# Mutations in a minibinder against a Streptomyces hydroxylacyl-CoA dehydrogenase

A loop proline is the landmark of the site examined here on hydroxylacyl-CoA dehydrogenase from Streptomyces. It lies in a largely nonpolar stretch, next to an alanine-rich helix that also carries an aspartate and an arginine.

Target sequence, possibly a single domain of the enzyme: MAPPNAPRGHPVTSDSIAPVATPFETPFDTPDTAVDIALYHDIQQFYVRQMHAGDGGDFTAWAASFTEDAVFVSNGLPAPVAGRAAIDAATRAGAAARAERGATHRHVVTMLDVRPKGEHRAEARSYVLVVEAIRGGATTVHVSTVCEDRLVLREGRWLVEERRVTRDDRPKRTSA

Starting binder, 70 residues: SDEDDEEDEEDLEELLEALQFFLGVIKNMRKRLGDEEVKKLPDFRRFLRNFLAYLRRYEERRERRRARRQ

Computed backbone of the complex, before any changes:
Amino acid sequence: MAPPNAPRGHPVTSDSIAPVATPFETPFDTPDTAVDIALYHDIQQFYVRQMHAGDGGDFTAWAASFTEDAVFVSNGLPAPVAGRAAIDAATRAGAAARAERGATHRHVVTMLDVRPKGEHRAEARSYVLVVEAIRGGATTVHVSTVCEDRLVLREGRWLVEERRVTRDDRPKRTSA
Amino acid sequence: SDEDDEEDEEDLEELLEALQFFLGVIKNMRKRLGDEEVKKLPDFRRFLRNFLAYLRRYEERRERRRARRQ
Repeated sequence: MAPPNAPRGHPVTSDSIAPVATPFETPFDTPDTAVDIALYHDIQQFYVRQMHAGDGGDFTAWAASFTEDAVFVSNGLPAPVAGRAAIDAATRAGAAARAERGATHRHVVTMLDVRPKGEHRAEARSYVLVVEAIRGGATTVHVSTVCEDRLVLREGRWLVEERRVTRDDRPKRTSA
Repeated sequence: SDEDDEEDEEDLEELLEALQFFLGVIKNMRKRLGDEEVKKLPDFRRFLRNFLAYLRRYEERRERRRARRQ
């Protein structure tokens, strides 16, 4: 096959320089897909590292993946958890309670949708399944959630600025 | 009635779970950071404020239910 800038299989016609078609043809045909692909990859890797840290007990790395003033909101929690220090404390408390009952959690992030929101910002929506394994016992899907994040890129690292988690087994949280 | 008793039991269970959550976070912050440093943290003050706000909302919901039953 010829080099990438040679004509092949997908010719660019003079119609490509014609006036822009209607707006409704654009998302599938828009040539910025490469930028969206790179962003998607980076955010997917971010979630991999974040969930490995939290599930694996590296709570310092977990907490560092949030901004200092981050807010974590969930219909599984009685109130928003505001600030990195409080998020860290909540995660550690949850882990201690699970250890007491012999439970291990794994967060499986799937169905990830990433949308750029200006310079160094993104929003992400995903399904997160929490698998629970009981020592000597059953392994189950403990909870099914939708996770919606506002993300910021600072000094080459993605951070969660706001996380909203909706558990499917609880009533929806009234907006505050 | 049995329906009122179930609502009251559910409300108590909700409160106990919320208390366990709030106190667990506070205990963890104190254990990790020490009492003197915890008192200085804006995050601790915000968390405490959220706890108090939860208690007020809980009380308000209880009052609304009591009024509805009248």

All structures and binding changes described here are computational predictions, and none comes from a laboratory measurement.

At the start, the binder's first helix lays Ala18, Phe21 and Phe22 against that proline, target Pro78, and continues along the target helix, where binder Arg32 forms a salt bridge with target Asp88. The binder's third helix makes hydrogen bonds to the target backbone. Each design is made from the incumbent, the best design so far, and compared with it.

1. With Phe21 to Ile and Gly24 to Pro in the first helix, predicted recognition of the target is poorer. In the incumbent, Phe21 rests against target Leu77, Pro78 and Val81, while Gly24 grazes target Ala93. The variant cannot be placed reliably on the target. Isoleucine removes a broad ring and proline tends to disrupt helices, so either mutation could be responsible.

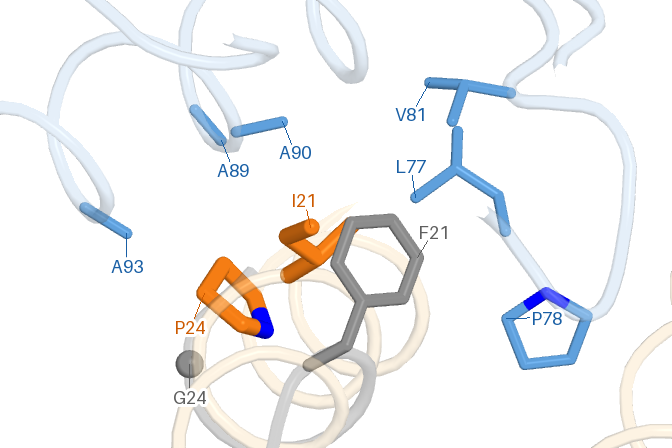
Phe21 to Ile and Gly24 to Pro, with old side chains in gray, new ones in orange, and target residues including Leu77, Pro78, Val81 and Ala93 in blue. Each close-up shows one of several predicted models, with close polar atoms joined by dashes; the discussion ignores those that don't recur across predictions.

2. Grafting Arg46 to Phe and Phe47 to Leu onto the incumbent loosens its modelled grip on the target. Both sit in the third helix, where Arg46 leans on target Ala82 and Phe47 just reaches target Ala86. No dependable arrangement emerges for the variant, so the contacts cannot distinguish the lost charge at one position from the lost ring at the next.

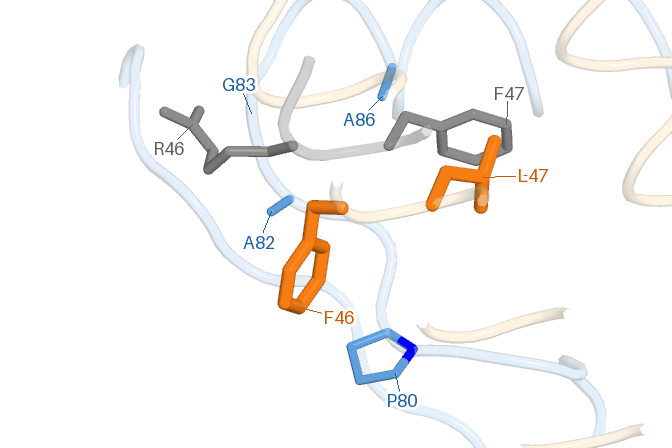
Arg46 to Phe and Phe47 to Leu, beside target Pro80, Ala82, Gly83 and Ala86.

3. Carrying Asn28 to Arg and Asp43 to Trp, the binder is predicted to interact more weakly than the incumbent. Asn28 lies against target Ala89 and Arg92, and Asp43 sits on target Gly83 and Ala85 while hydrogen bonding to the backbone of Arg84 and Ala85. The new contacts are uncertain. Arginine may be repelled by target Arg92, and tryptophan may be too large so close to the backbone.

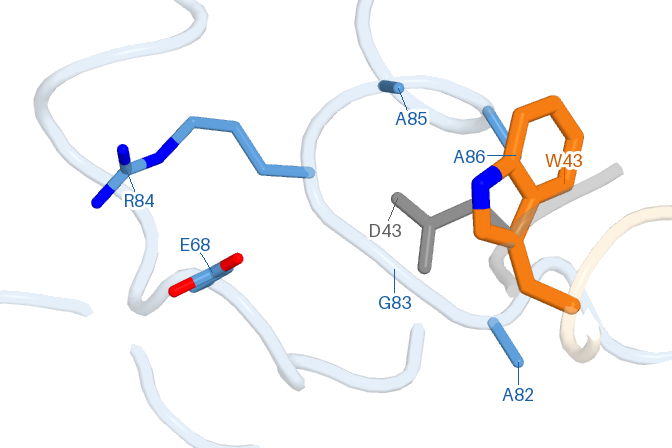
Asp43 to Trp, with target Glu68 and the stretch from Ala82 to Ala86.

4. The binder is changed by Phe21 to Tyr and Asn50 to Tyr, and the computed result is impaired binding. The first mutation adds a hydroxyl to a ring surrounded by nonpolar target residues. The second removes the amide that hydrogen bonds to the backbone of target Pro80. Either could be costly, and the variant has no trustworthy placement to inspect.

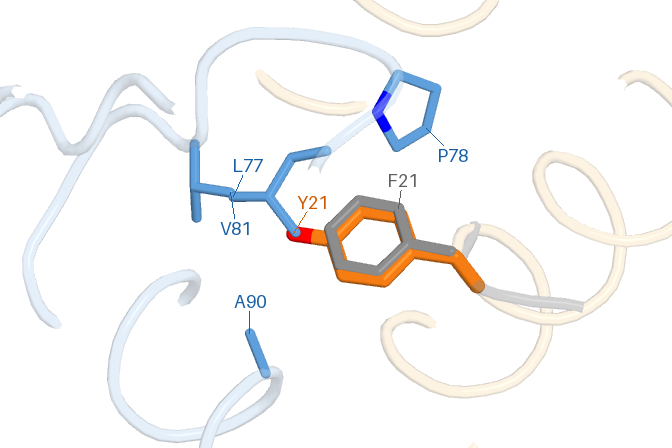
Phe21 to Tyr, laid onto the earlier design's pose, with target Leu77, Pro78, Val81 and Ala90.

5. With Ala18 to Met and Leu41 to Phe, interaction with the target is expected to be disfavoured. Ala18 fits against target Pro78, and Leu41, in a binder loop, only brushes target Ala85. Both replacements are larger, which suggests crowding, although the modelled complex is too uncertain to show it.

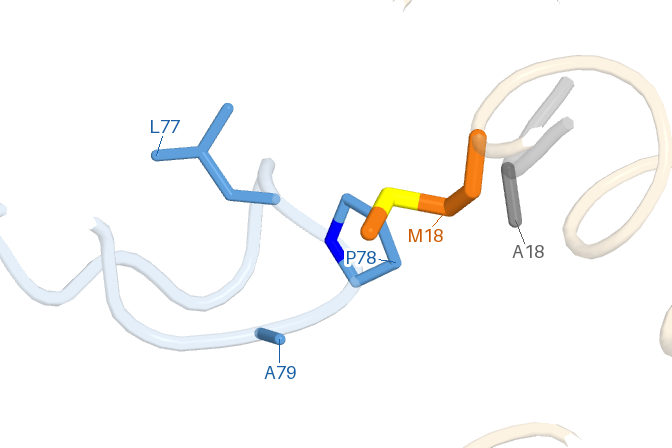
Ala18 to Met, laid onto the earlier design's pose, with target Leu77, Pro78 and Ala79.

6. Phe21 to Tyr and Gly24 to Ser leave a weaker predicted binder. The mutations bring hydroxyls to positions facing the target's Pro78 loop and Ala93, respectively, and no clear binding mode results. Tyr21 is shared with design 4, which casts suspicion on it without isolating it. The starting binder remains the incumbent.

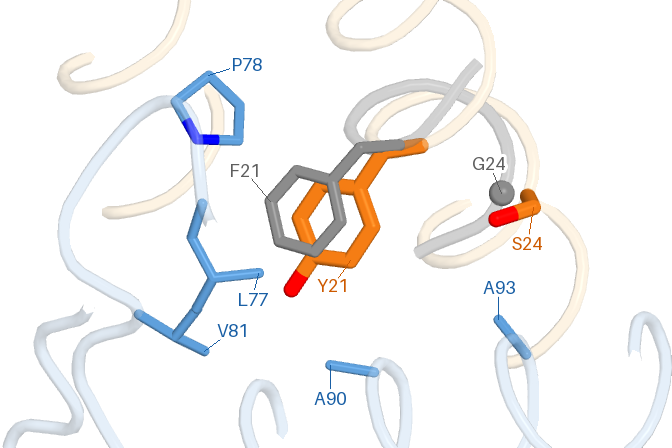
Phe21 to Tyr and Gly24 to Ser, laid onto the earlier design's pose, with target Leu77, Pro78, Val81, Ala90 and Ala93.

7. In the Asn28 to Glu variant, predicted recognition of the target is far better. Glu28 keeps the contacts with target Ala89 and Arg92 and also reaches Ala93. Elsewhere, binder Glu17 gains a salt bridge with target Arg170. A negative charge plausibly suits a spot where target Arg92 and binder Arg32 lie close together, although Glu28 shows no salt bridge of its own. This design becomes the incumbent.

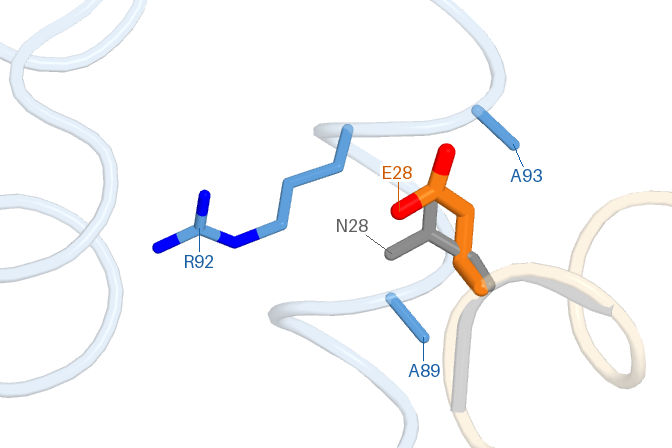
Asn28 to Glu, facing target Ala89, Arg92 and Ala93.

8. Grafting Phe21 to Trp onto the incumbent leaves its computed grip about the same. The larger ring covers the same target residues, Leu77, Pro78 and Val81, but the binder shifts. Its Val25 gains contact with target Ala89 and its Asn50 with target Pro80, while Phe22 leaves the target loop and the Glu17 salt bridge breaks. Gains and losses appear to cancel, and the mutation is not kept.

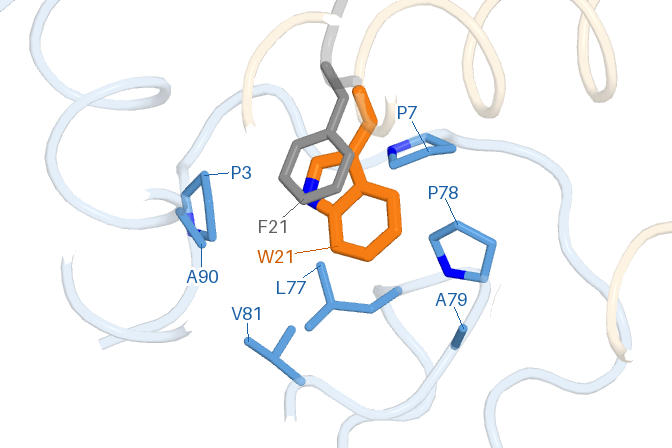
Phe21 to Trp, among target residues including Leu77, Pro78, Ala79 and Val81.

9. Carrying Phe21 to Ile alone, the binder forms a far weaker modelled interaction than the incumbent. Without the ring against target Leu77, Pro78 and Val81, it has no reliable position. A shorter, branched side chain probably cannot span this patch, so nonpolar character alone seems insufficient.

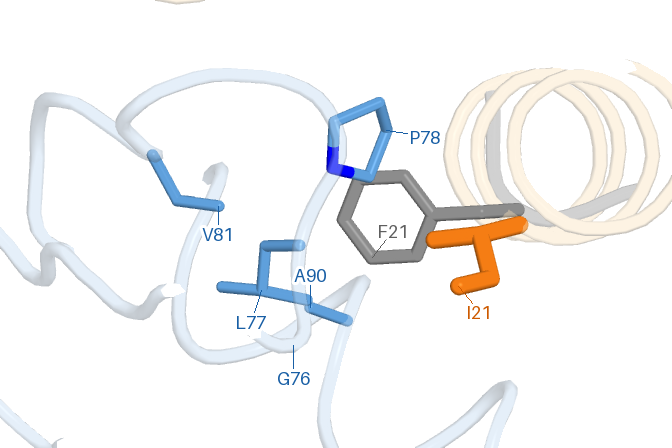
Phe21 to Ile, with target Gly76, Leu77, Pro78, Val81 and Ala90.

10. The binder is changed by Glu17 to Leu in the first helix, and predicted binding suffers. The salt bridge with target Arg170 disappears, and leucine finds no lasting contact in its place. The charge pair therefore seems useful in this pose, and Glu17 stays.

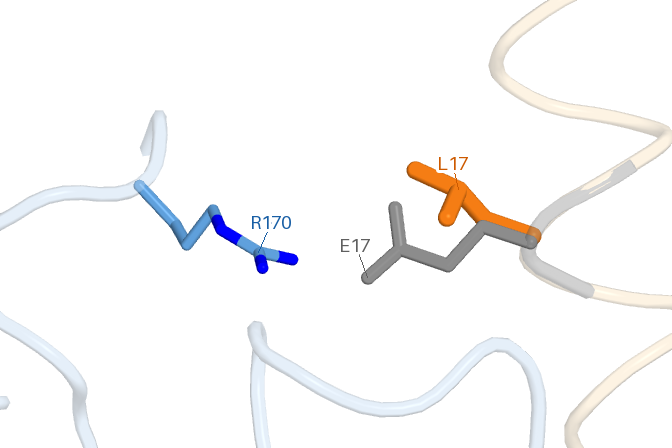
Glu17 to Leu, with target Arg170.

11. With Phe22 to Gln and Glu28 to Lys, interaction is expected to be strongly disfavoured. The first mutation removes a ring from target Pro78 and Ala79, and the second reverses the charge beside target Arg92. Repulsion would agree with design 3, but the variant's placement is unresolved and neither mutation is tested alone.

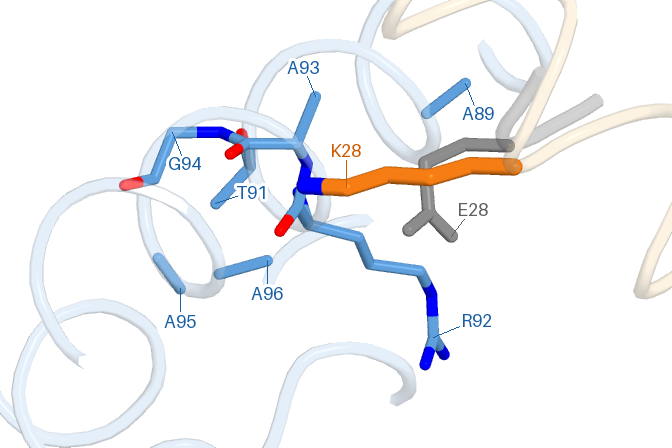
Glu28 to Lys, laid onto the earlier design's pose, with target residues including Ala89, Arg92 and Ala93.

12. Glu28 to Ala and Asp43 to Phe leave a much weaker predicted binder, with no well-defined complex. Alanine gives up the charge and reach of Glu28 along target Ala89, Arg92 and Ala93. Phenylalanine cannot make the hydrogen bond from Asp43 to the backbone of target Ala85, and it may crowd target Gly83.

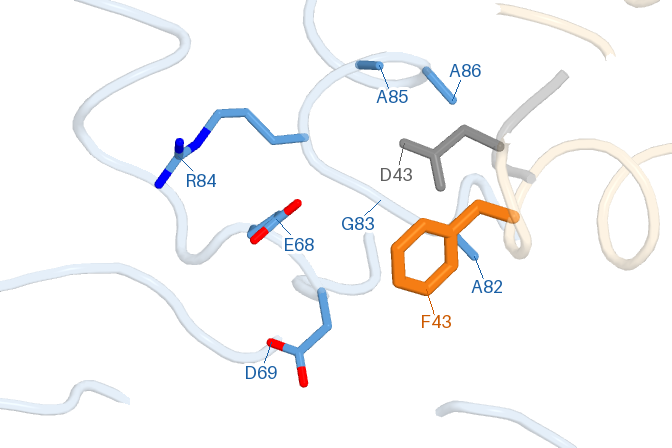
Asp43 to Phe, with target Glu68, Asp69 and the stretch from Ala82 to Ala86.

13. In the variant with Asp43 to Ser and Asn50 to Phe, computed recognition of the target is better. Ser43 leaves target Gly83 and Ala85 and hydrogen bonds to target Glu68. Phe50 trades a backbone hydrogen bond for contact with target Pro80 and Ala82. The binder shifts, bringing its Val25 and Phe47 onto target Ala86, while losing the Glu17 salt bridge and some contact with target Ala89 and Ala93. The new nonpolar packing may outweigh these losses, though neither mutation can be credited separately. Both are carried forward in the new incumbent.

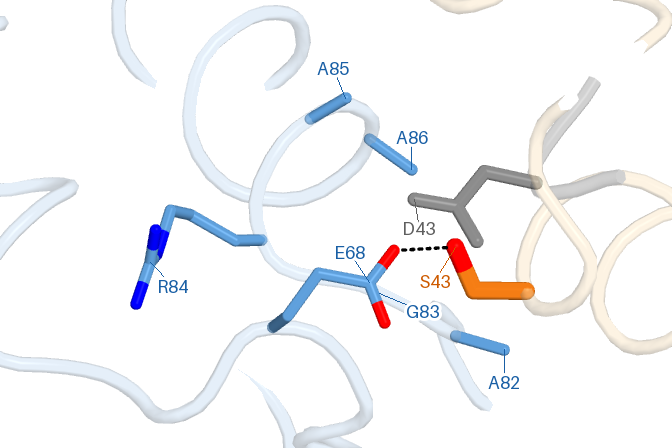
Asp43 to Ser, with target Glu68 and the stretch from Ala82 to Ala86.

14. Grafting Glu28 to His and Arg46 to Trp onto the incumbent greatly loosens its predicted grip. Histidine removes the negative charge next to target Arg92, and tryptophan puts a rigid, bulky ring where arginine meets target Ala82. The new contacts cannot be established. As in designs 11 and 12, a large setback accompanies the loss of Glu28, but a second mutation clouds the cause.

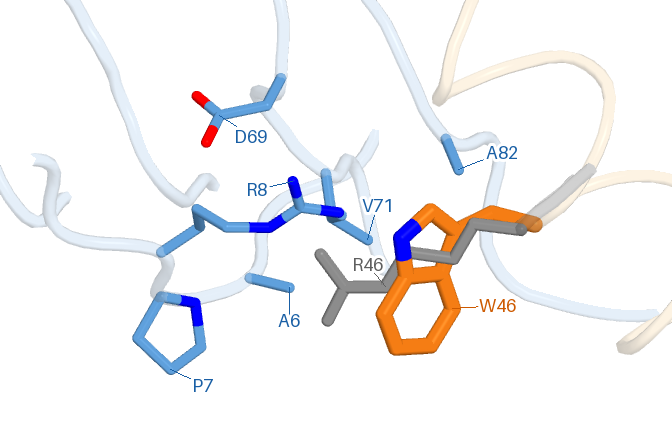
Arg46 to Trp, laid onto the earlier design's pose, with target residues including Asp69, Val71 and Ala82.

15. Carrying Ala67 to Arg, the binder forms a modelled interaction that roughly matches the incumbent's. The position lies near the end of the third helix, and neither side chain holds steady contact with the target, which probably explains the result. The pose shifts and binder Phe21 meets target Pro7, but the incumbent stands.

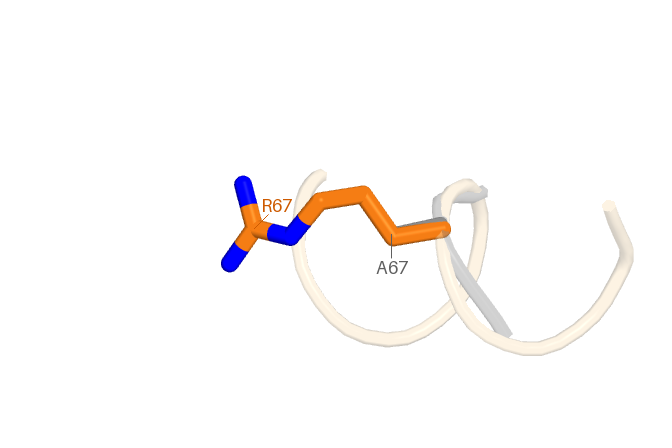
Ala67 to Arg, with the old binder laid onto the new pose and no target residue near enough to draw.

16. The binder is changed by Arg46 to Ile, with essentially no net effect on predicted binding. Whereas arginine rests on target Ala82, isoleucine only skims Ala79, Pro80 and Ala82. Other contacts are exchanged as the binder moves: its Ser43 switches from target Glu68 to the backbone of Ala82, and its Phe47 from target Val81 to Ala79. Arginine appears dispensable here, but the incumbent retains it.

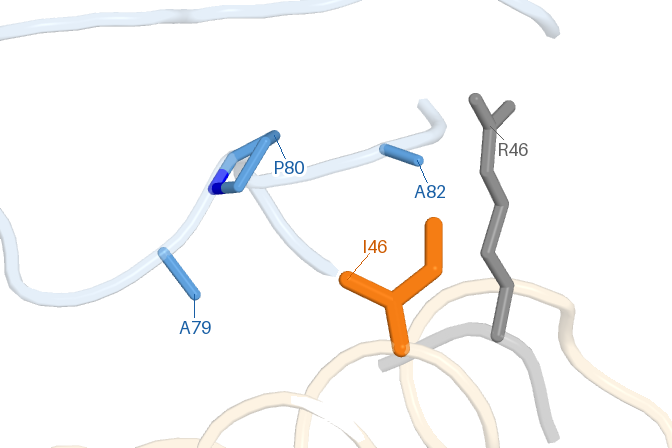
Arg46 to Ile, with the old binder laid onto the new pose, beside target Ala79, Pro80 and Ala82.

17. With Phe21 to Trp and Ala53 to Gly, interaction is expected to be favoured. Trp21 holds target Leu77, Pro78 and Val81 but gives up Ala90, while position 53, in the third helix, has no stable target contact before or after. Binder Met29 gains target Ala89, binder Phe47 gains target Pro80, and Ser43 loses its hydrogen bond to target Glu68. Since Trp21 alone is neutral in design 8, the gain may depend on Gly53 or on the mutations from design 13; the contacts do not settle this. The design becomes the incumbent.

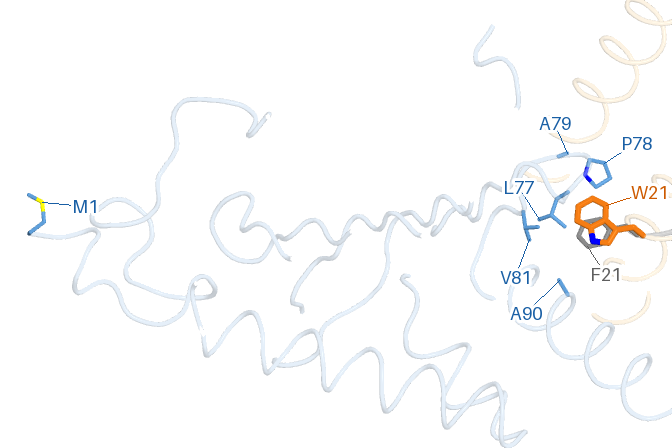
Phe21 to Trp, with target residues including Leu77, Pro78, Val81 and Ala90.

18. Met29 to Phe, in the first helix, leaves a weaker predicted binder. Both side chains lie on target Ala85, Ala86 and Ala89, but the pose shifts. Binder Phe47 loses target Pro80 and Val81, and binder Val25 slides from target Ala86 to Ala89. New contacts with target Ala93 and Pro78 apparently do not compensate. Flexible methionine may fit this alanine surface better than a rigid ring.

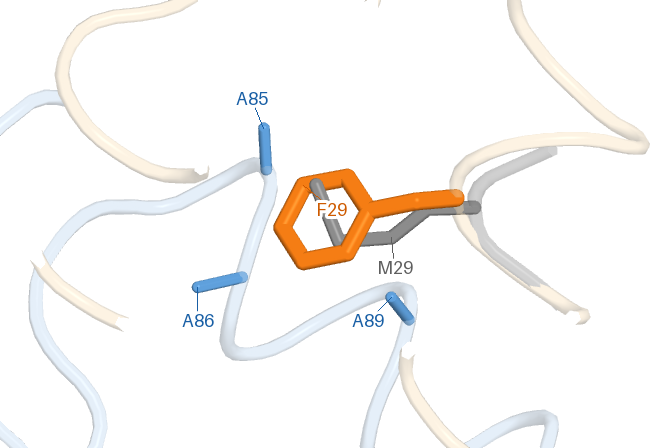
Met29 to Phe, with the old binder laid onto the new pose, against target Ala85, Ala86 and Ala89.

Design 17 is the best overall, with a confidently modelled interface and far better predicted binding than the start. It carries Phe21 to Trp, Asn28 to Glu, Asp43 to Ser, Asn50 to Phe and Ala53 to Gly.

Final sequence: SDEDDEEDEEDLEELLEALQWFLGVIKEMRKRLGDEEVKKLPSFRRFLRFFLGYLRRYEERRERRRARRQ

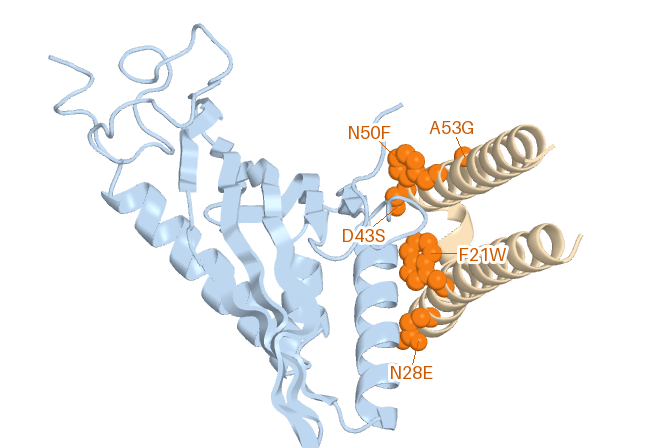
The final complex, with the target in pale blue, the binder in pale orange and the side chains that differ from the start as orange spheres.

The predictions favour a binder that covers the target loop from Leu77 to Ala82 with aromatic side chains. Binder position 21 suits Phe or Trp, supported by Phe47, Phe50 and Tyr54 and by a small Ala18 against target Pro78. Phe50 is favoured together with Ser43, and Trp21 together with Gly53. Along the target helix, the preferred binder sets Val25 and Met29 against the alanines, pairs Arg32 with target Asp88, and places Glu28, the clearest single gain, beside target Arg92.

Single mutations argue against Ile at binder position 21, Phe at 29, and Leu at 17 while Glu17 pairs with target Arg170. Less certainly, because each is tested alongside another mutation, the predictions also discourage Tyr at 21, Pro at 24, large aromatics at 43, and a neutral or positive replacement for Glu28.